Binder edits against a DUF1905 domain-containing protein from Rhodanobacter

The target is a DUF1905 domain-containing protein from Rhodanobacter, and the sequence used may represent a single domain. Its site is a patch of strands bordered by loops and helices, where hydrophobic side chains lie among charged ones.

Target sequence: MKLQIDGQQWRLRIDEDELARLRDGRALDSVSCLPDGAAFGFSLALLPVAQAELRRRGDSWSFGLPLERVEAYVQQLPCKKGLEFVLPAGAAAEWRLLFEVDVRDSVSRRGVPQRPR

Starting binder: NEEGEIDLSEEQLLEMEERAARYRKEFLDFYLPEAEEKSPKAAKKAIKELDKQLEKFKKSLERRIKRALANQ

This is the structural model for those sequences.
């Protein structure tokens, strides 16, 4: 699982094995050891909710994504377009999260899409 | 069944319930600590809403599986 942060535009990219774990109702976890010996982590889970959410707990971030929206996105795989979530971030800002299944891995497992997205 | 619908096997029903239980655990792990800090009432309401959404999800999943089997 890969996290990219570009200001208010964040990206989560997973492969098909990680997707299968999520669709089985299990979380994905990633942990890094920092140069000072501290840990930084983030997790991703599918939740029976309407909106994406980010929660911070100590040195880790937890992403919750709407289960039904992700299931609908999966039916369109392989897909170059990701699933985008836009949330308010304070009074005048937005936080954007792009959720993607790696298109190369998805093509390798599912074949070439009939209609590019 | 008598209506011509294909019933899920006991194994399929168990797998569906186990998957729903994992989603329930992830939801509780995500939200419950903060809801309990706010109030016991908020925690109970969140659990009620969660269980409602999980029942909807299970019914939707069951319907999709039955439709797929009927189209074989």
């Amino acid at each position: 699982m890969k996290l990219q942060i570009d200001g208010q535009q964040w990206r989560l990219r997973i492969d098909e094995d990680e997707l299968a774990r999520l669709r089985d109702g299990r979380a994905l976890d990633s942990v890094s050891c920092l140069p000072d010996g501290a840990a930084f982590g983030f997790s991703l889970a599918l939740l029976p909710v309407a909106q994406a959410e980010l929660r911070r707990r100590g040195d880790s971030w937890s992403f919750g994504l709407p289960l039904e929206r992700v299931e609908a996105y999966v039916q369109q795989l392989p897909c170059k377009k990701g699933l985008e979530f836009v949330l308010p971030a304070g009074a005048a800002a937005e936080w954007r999260l792009l959720f993607e299944v790696d298109v190369r891995d998805s093509v390798s497992r599912r074949g070439v899409p009939q209609r590019p997205r | 069944n008598e209506e011509g619908e294909i019933d899920l096997s006991e194994e399929q029903l168990l797998e569906m319930e186990e998957r729903a239980a994992r989603y329930r655990k992830e939801f509780l792990d995500f939200y419950l600590p903060e809801a309990e800090e706010k109030s016991p009432k908020a925690a109970k309401k969140a659990i009620k809403e969660l269980d409602k959404q999980l029942e909807k999800f299970k019914k939707s999943l069951e319907r999709r599986i039955k439709r797929a089997l009927a189209n074989q």

The binder has 72 residues, with an N-terminal loop followed by two helices. Helix 1 makes most of the starting contacts, while helix 2 meets target P48 and L67. All structures and changes in binding described here are computed, not measured. Each round edits the baseline, the best design so far, and is compared with it.

Round 1. The edits are R22Y/F30Y/R64H. In helix 1, R22 forms a salt bridge with target D24, and F30 lies across the target strands at L47, E53, R55 and S62 to G64. In helix 2, R64 grazes target E71. The result is a large predicted loss, and the baseline stands. The variant cannot be placed reliably on the target. Removing the salt bridge or burying a hydroxyl could be responsible, but the effects cannot be separated.

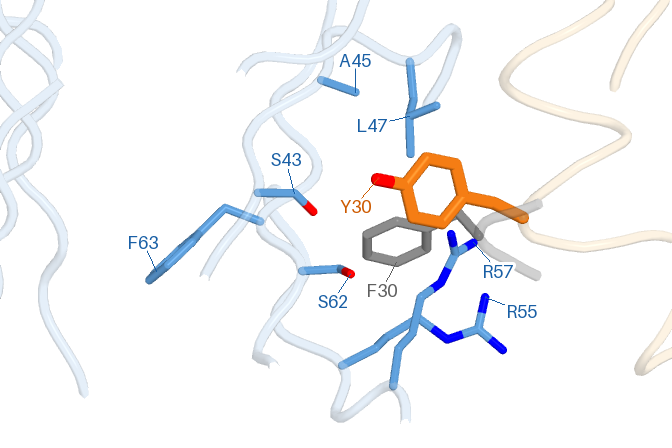
F30Y is shown near target A45, L47, R55 and S62, with the old side chain gray, the new one orange and target residues blue. Only one of the repeated predictions is pictured each time, with dashes for its possible hydrogen bonds; a bond that most other predictions lack is treated as absent in the text.

Round 2. Y23N/L54M alters both helices. Y23 hydrogen-bonds to the backbone of target R23 and rests against target G25, L46 and L67, while L54 touches target P48. Computed binding goes down sharply, and the pair is dropped. No dependable binding mode emerges, plausibly because the small, polar asparagine cannot cover the surface that the ring does.

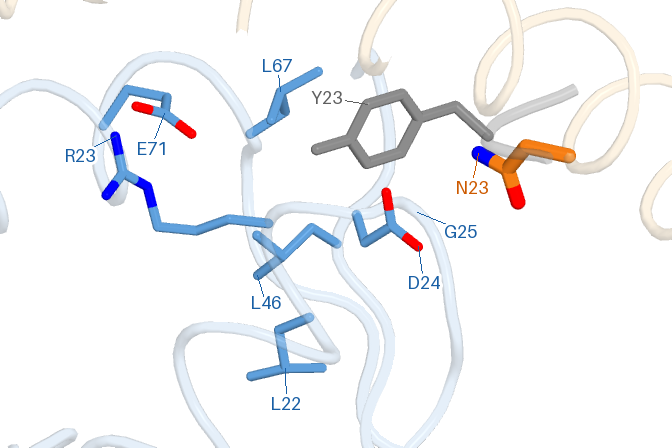
Y23N, laid onto the baseline pose, is shown among target R23, G25, L46 and L67.

Round 3. R22H/E26Y/Q53M replaces the arginine paired with target D24, a helix 1 glutamate against target A45, and a helix 2 glutamine at the edge of target P48. Predicted affinity is far lower, so none is kept. The binder's position is uncertain. The shared removal of R22 with round 1 is suggestive, but other edits accompany it both times.

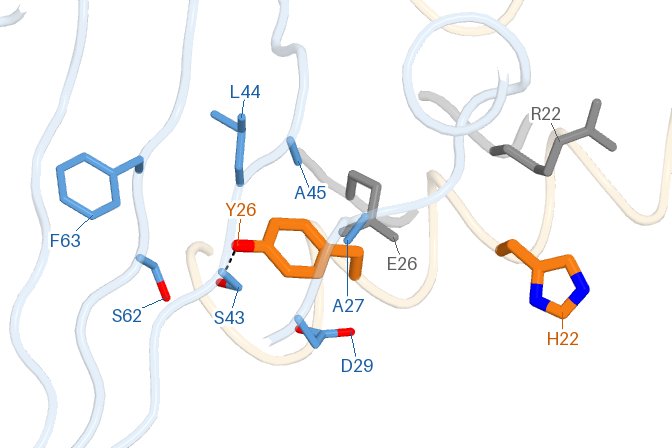
E26Y and R22H are shown with target A27, D29, A45 and S62.

Round 4. R22V/E26R/Y31F changes the same two helix 1 positions along with Y31, which hydrogen-bonds to target E53 and touches target L47, V49 and R55. Computed binding is essentially unchanged, and the baseline stays. V22 touches target G25, the new arginine hydrogen-bonds to that glycine's backbone, and F31 keeps most of the ring contacts. The salt bridge and the tyrosine hydroxyl therefore appear dispensable, at least in this combination.

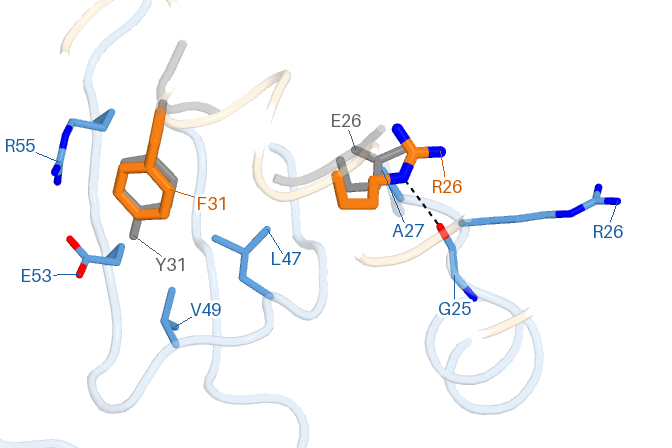
Y31F and E26R are shown with target G25, R26, L47, V49 and E53.

Round 5. F30W changes the ring that lies across the target strands. The predicted effect is positive, and W30 enters the baseline. Tryptophan covers the same patch, and its backbone hydrogen bond moves from target R57 to target R55. The broader ring may fit this surface better in the present background.

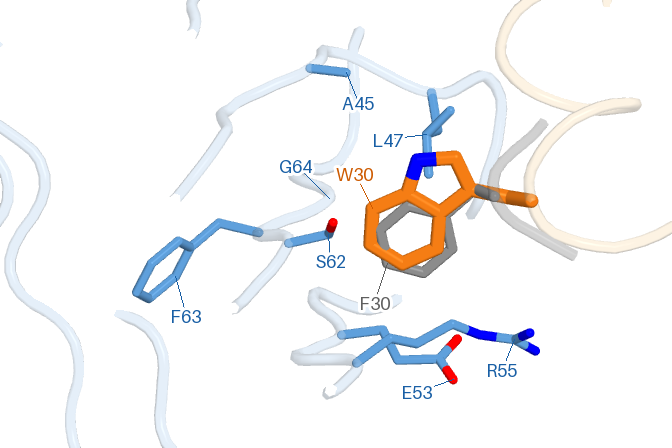
F30W is shown against target L47, E53, R55 and S62 to G64.

Round 6. L54F replaces the helix 2 leucine that touches target P48. Predicted affinity is lower, and the baseline keeps leucine. The model gives no trustworthy arrangement of the complex, so contacts cannot explain the loss.

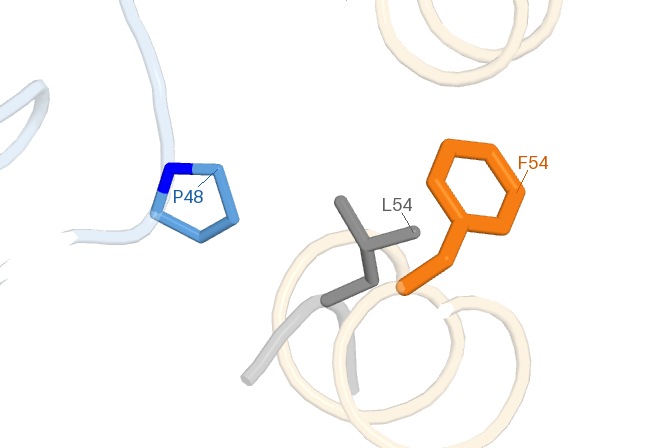
L54F is shown beside target P48.

Round 7. L8F/A42E edits the N-terminal loop and helix 2, at positions with no lasting target contact. Computed binding goes down, and both edits are set aside. Neither new residue engages the target, and an added contact between Y31 and target V49 does not account for the result.

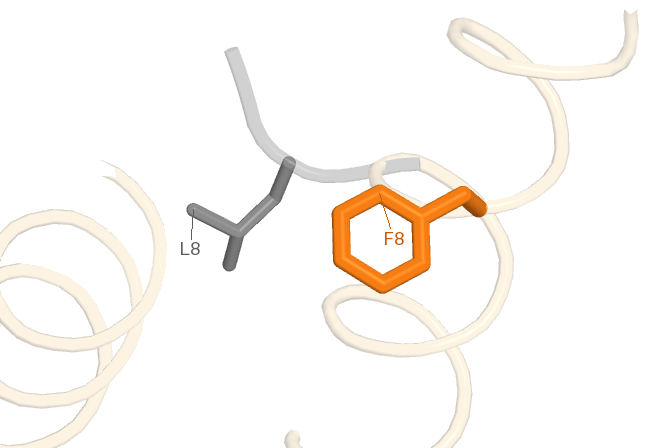
L8F is shown with the old binder laid onto the new pose and no target residue close enough to draw.

Round 8. R22M/E26L/Q53M puts hydrophobic residues where R22 pairs with target D24, E26 meets target A45 and L47, and Q53 brushes target P48. The predicted effect is strongly negative, leaving the baseline in place. The variant has no well-defined position on the target. Stripping several polar groups from this partly charged surface may be more than the interface tolerates.

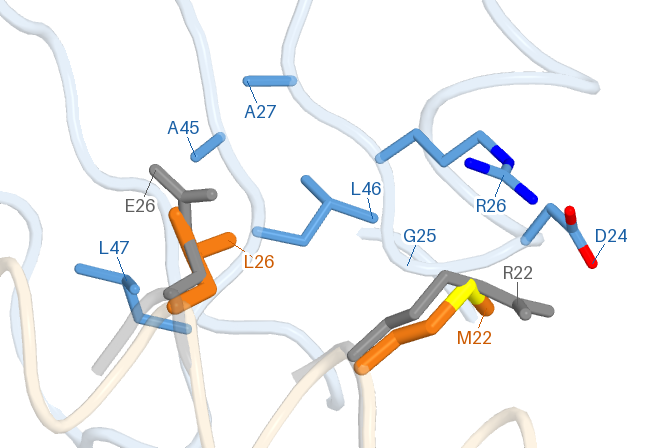
R22M and E26L, laid onto the baseline pose, are shown with target D24, G25, R26, A45 and L47.

Round 9. L8F is tried alone, at the loop position that lacks a steady target partner. It gives a predicted loss and is not adopted. F8 makes no stable contact and Y31 again gains target V49. The loss in round 7 thus need not involve A42E, although its structural cause remains unclear.

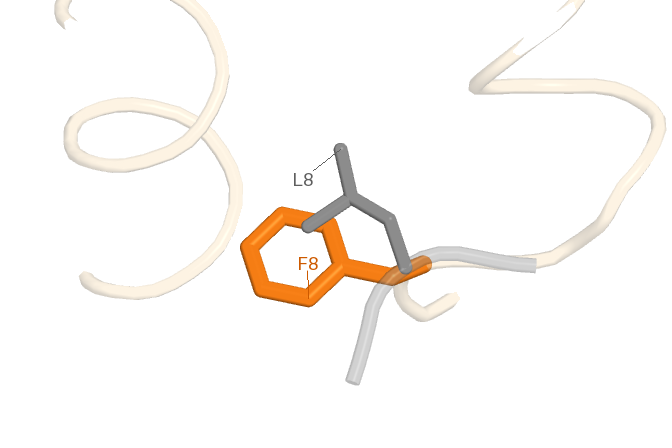
L8F is shown with no target residue in drawing range.

Round 10. L8F/E26V/L54F changes the loop leucine, the glutamate against target A45 and L47, and the leucine on target P48. Computed binding goes up, and all three edits are carried forward. V26 touches target R26, neither phenylalanine holds a steady contact, and R19 gains a salt bridge with target D24. L8F and L54F each lower predicted affinity alone, so E26V either outweighs them or changes their effect, perhaps by shifting how helix 1 sits.

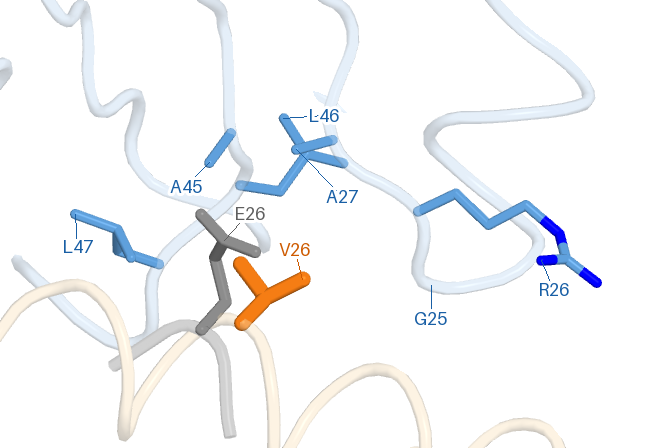
E26V is shown with target G25, R26, A45 and L47.

Round 11. E36K/K45E/K52E reverses three charges on the helices, none in regular contact with the target. The predicted effect is neutral, and the baseline is retained. The new side chains also stay off the target, which probably explains the tolerance.

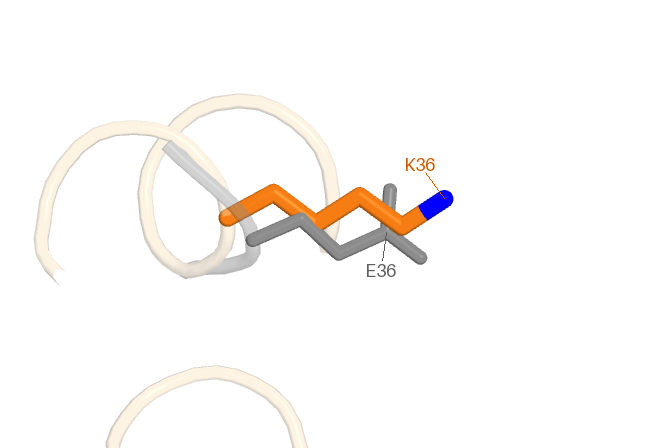
E36K is shown with no target residue near enough to include.

Round 12. E10Y/L28F/A35I places larger side chains at three helix 1 positions outside the interface. A large predicted gain makes this the baseline. The new residues make no steady target contact, but the N-terminal loop now does, with I6 against target E68 and A72 and F8 against target E68. The edits may act indirectly, by altering the binder's own packing and positioning the loop, though no single one can be credited.

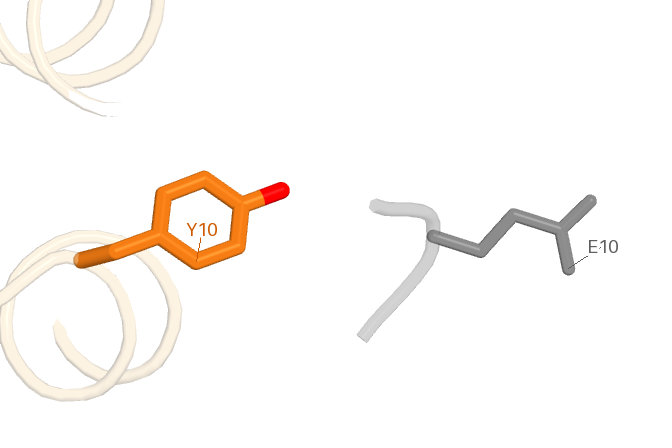
E10Y is shown with the old binder laid onto the new pose and no target residue within range.

Round 13. A21P introduces proline at a helix 1 position with no target partner. Predicted affinity is about level, and alanine stays. P21 does not engage the target, and R22 loses its contact with target G25. Proline usually destabilizes a helix, so this computed tolerance deserves caution.

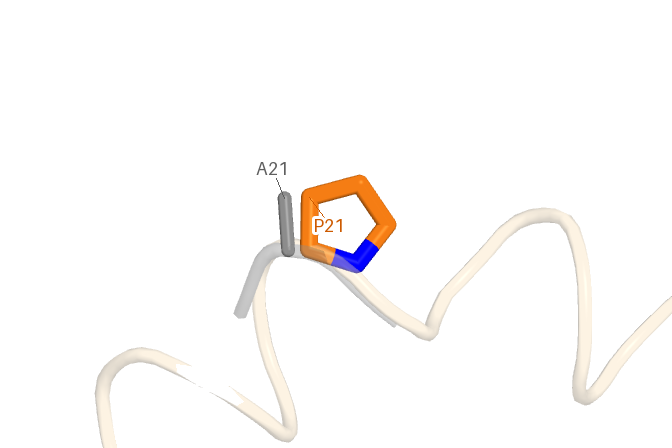
A21P is shown with no target residue close enough to draw.

Round 14. E18K reverses a helix 1 charge that lies outside the interface. Computed binding holds steady, and the edit is not kept. K18 likewise finds no partner, and a new contact between I6 and target R69 brings no evident benefit.

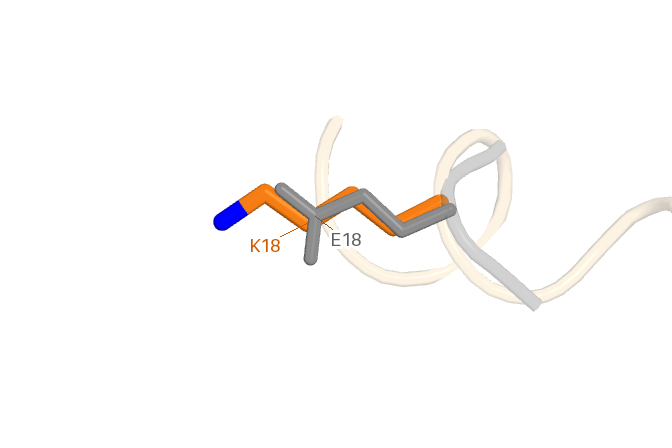
E18K is shown without target residues, as none lies close enough.

Round 15. R19Y/W30H/E34R changes three contact residues in helix 1. R19 now pairs with target E71, W30 covers the strand patch, and E34 forms salt bridges with target R55 and R57. Predicted affinity is much lower, and the variant is discarded. It cannot be positioned with confidence. An arginine facing two target arginines is likely to be repelled, and histidine offers less hydrophobic surface, but the edits are not isolated.

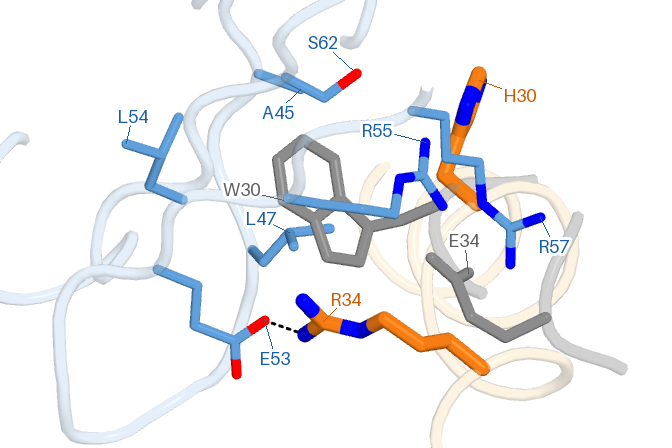
W30H and E34R are shown with target L47, E53, R55 and R57.

Round 16. W30I substitutes a branched aliphatic residue for the ring that spans the strands and hydrogen-bonds to target E53. The predicted effect is negative, so W30 remains. I30 reaches only target L47, and E34 loses its salt bridge with target R57. The patch seems to need a broad, flat side chain.

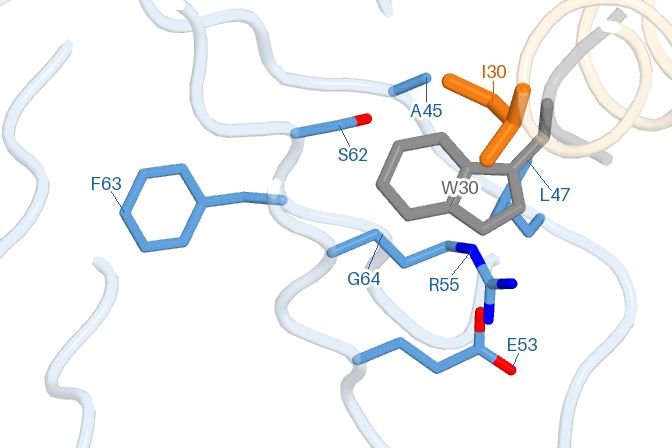
W30I is shown against target A45, L47, E53, R55 and S62 to G64.

Round 17. The edits are F8L/E49Q/F57L. F8 lies against target E68, E71 and A72. In helix 2, E49 has no target partner and F57 touches target P48, L67 and E68. The outcome is a predicted loss, and the baseline is unchanged. L8 keeps the same partners and Q49 has none, whereas L57 retains only target P48. The shorter reach at position 57 is a likely cause, although other contacts also shift.

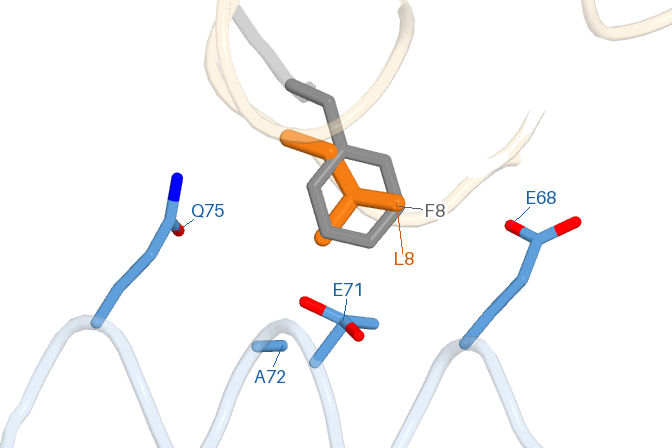
F8L is shown with target E68, E71, A72 and Q75.

Round 18. W30F/A46M restores the original ring on the strand patch and changes a helix 2 alanine outside the interface. Predicted affinity is higher, and both edits join the baseline. F30 covers most of the same patch without tryptophan's hydrogen bonds, M46 makes no steady contact, and I6 gains target R69. Since round 5 favors tryptophan, either M46 supplies the gain indirectly or the preferred ring depends on the surrounding sequence.

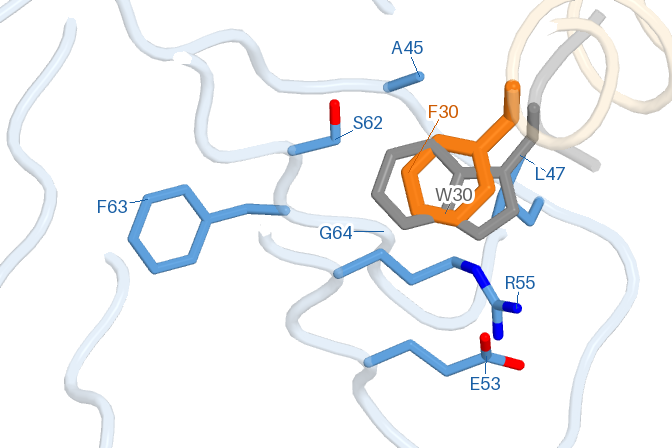
W30F is shown against target A45, L47, E53, R55 and S62 to G64.

Round 19. I6M/E15R/F30L changes the loop residue on target E68, R69 and A72, a helix 1 glutamate grazing target R23, and the ring on the strands. Computed binding goes down, and the edits are dropped. M6 only brushes target A72, R15 sits near the like charge of target R23, and L30 reaches just target R55 and S62. Each could contribute, and the reduced coverage at position 30 echoes round 16.

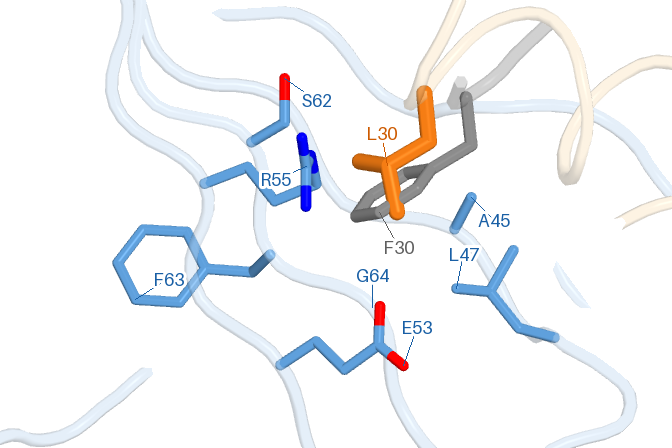
F30L is shown with target L47, E53, R55 and S62 to G64.

The best design is that of round 18, with predicted binding far above that of the start. It carries L8F/E10Y/E26V/L28F/A35I/A46M/L54F, and its interface is modelled with confidence.

Final binder: NEEGEIDFSYEQLLEMEERAARYRKVFFDFYLPEIEEKSPKAAKKMIKELDKQFEKFKKSLERRIKRALANQ

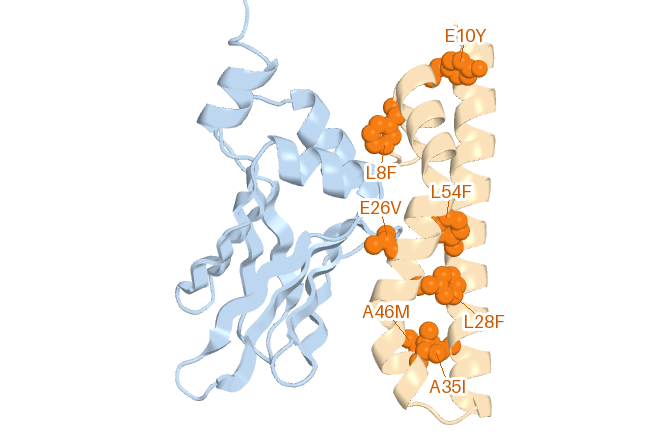
The final complex is shown with the target pale blue, the binder pale orange and side chains that differ from the start as orange spheres.

The predictions favor phenylalanine or tryptophan at binder position 30, spread across target L47, E53, R55 and S62 to G64. Other aromatic residues extend this surface: Y23 against target G25 and L67, F27 on target L47 and P48, Y31 beside target E53, and F57 between target P48 and L67. Hydrophobic loop residues at positions 6 and 8 cover the target helix around E68 and A72, contacts that appear together with bulkier residues outside the interface. Complementary charges line the edges, with E34 and E37 facing target R55 and R57, R64 facing target E68, and R22, replaceable in one combination, facing target D24.

The predictions disfavor aliphatic residues at position 30. On the weaker evidence of combined edits, they also disfavor more polar rings there, smaller residues at positions 23 and 57, and new positive charges beside the target's arginines. Charge reversals away from the site have little predicted effect, while phenylalanines at positions 8 and 54 are favored only in combination with other edits.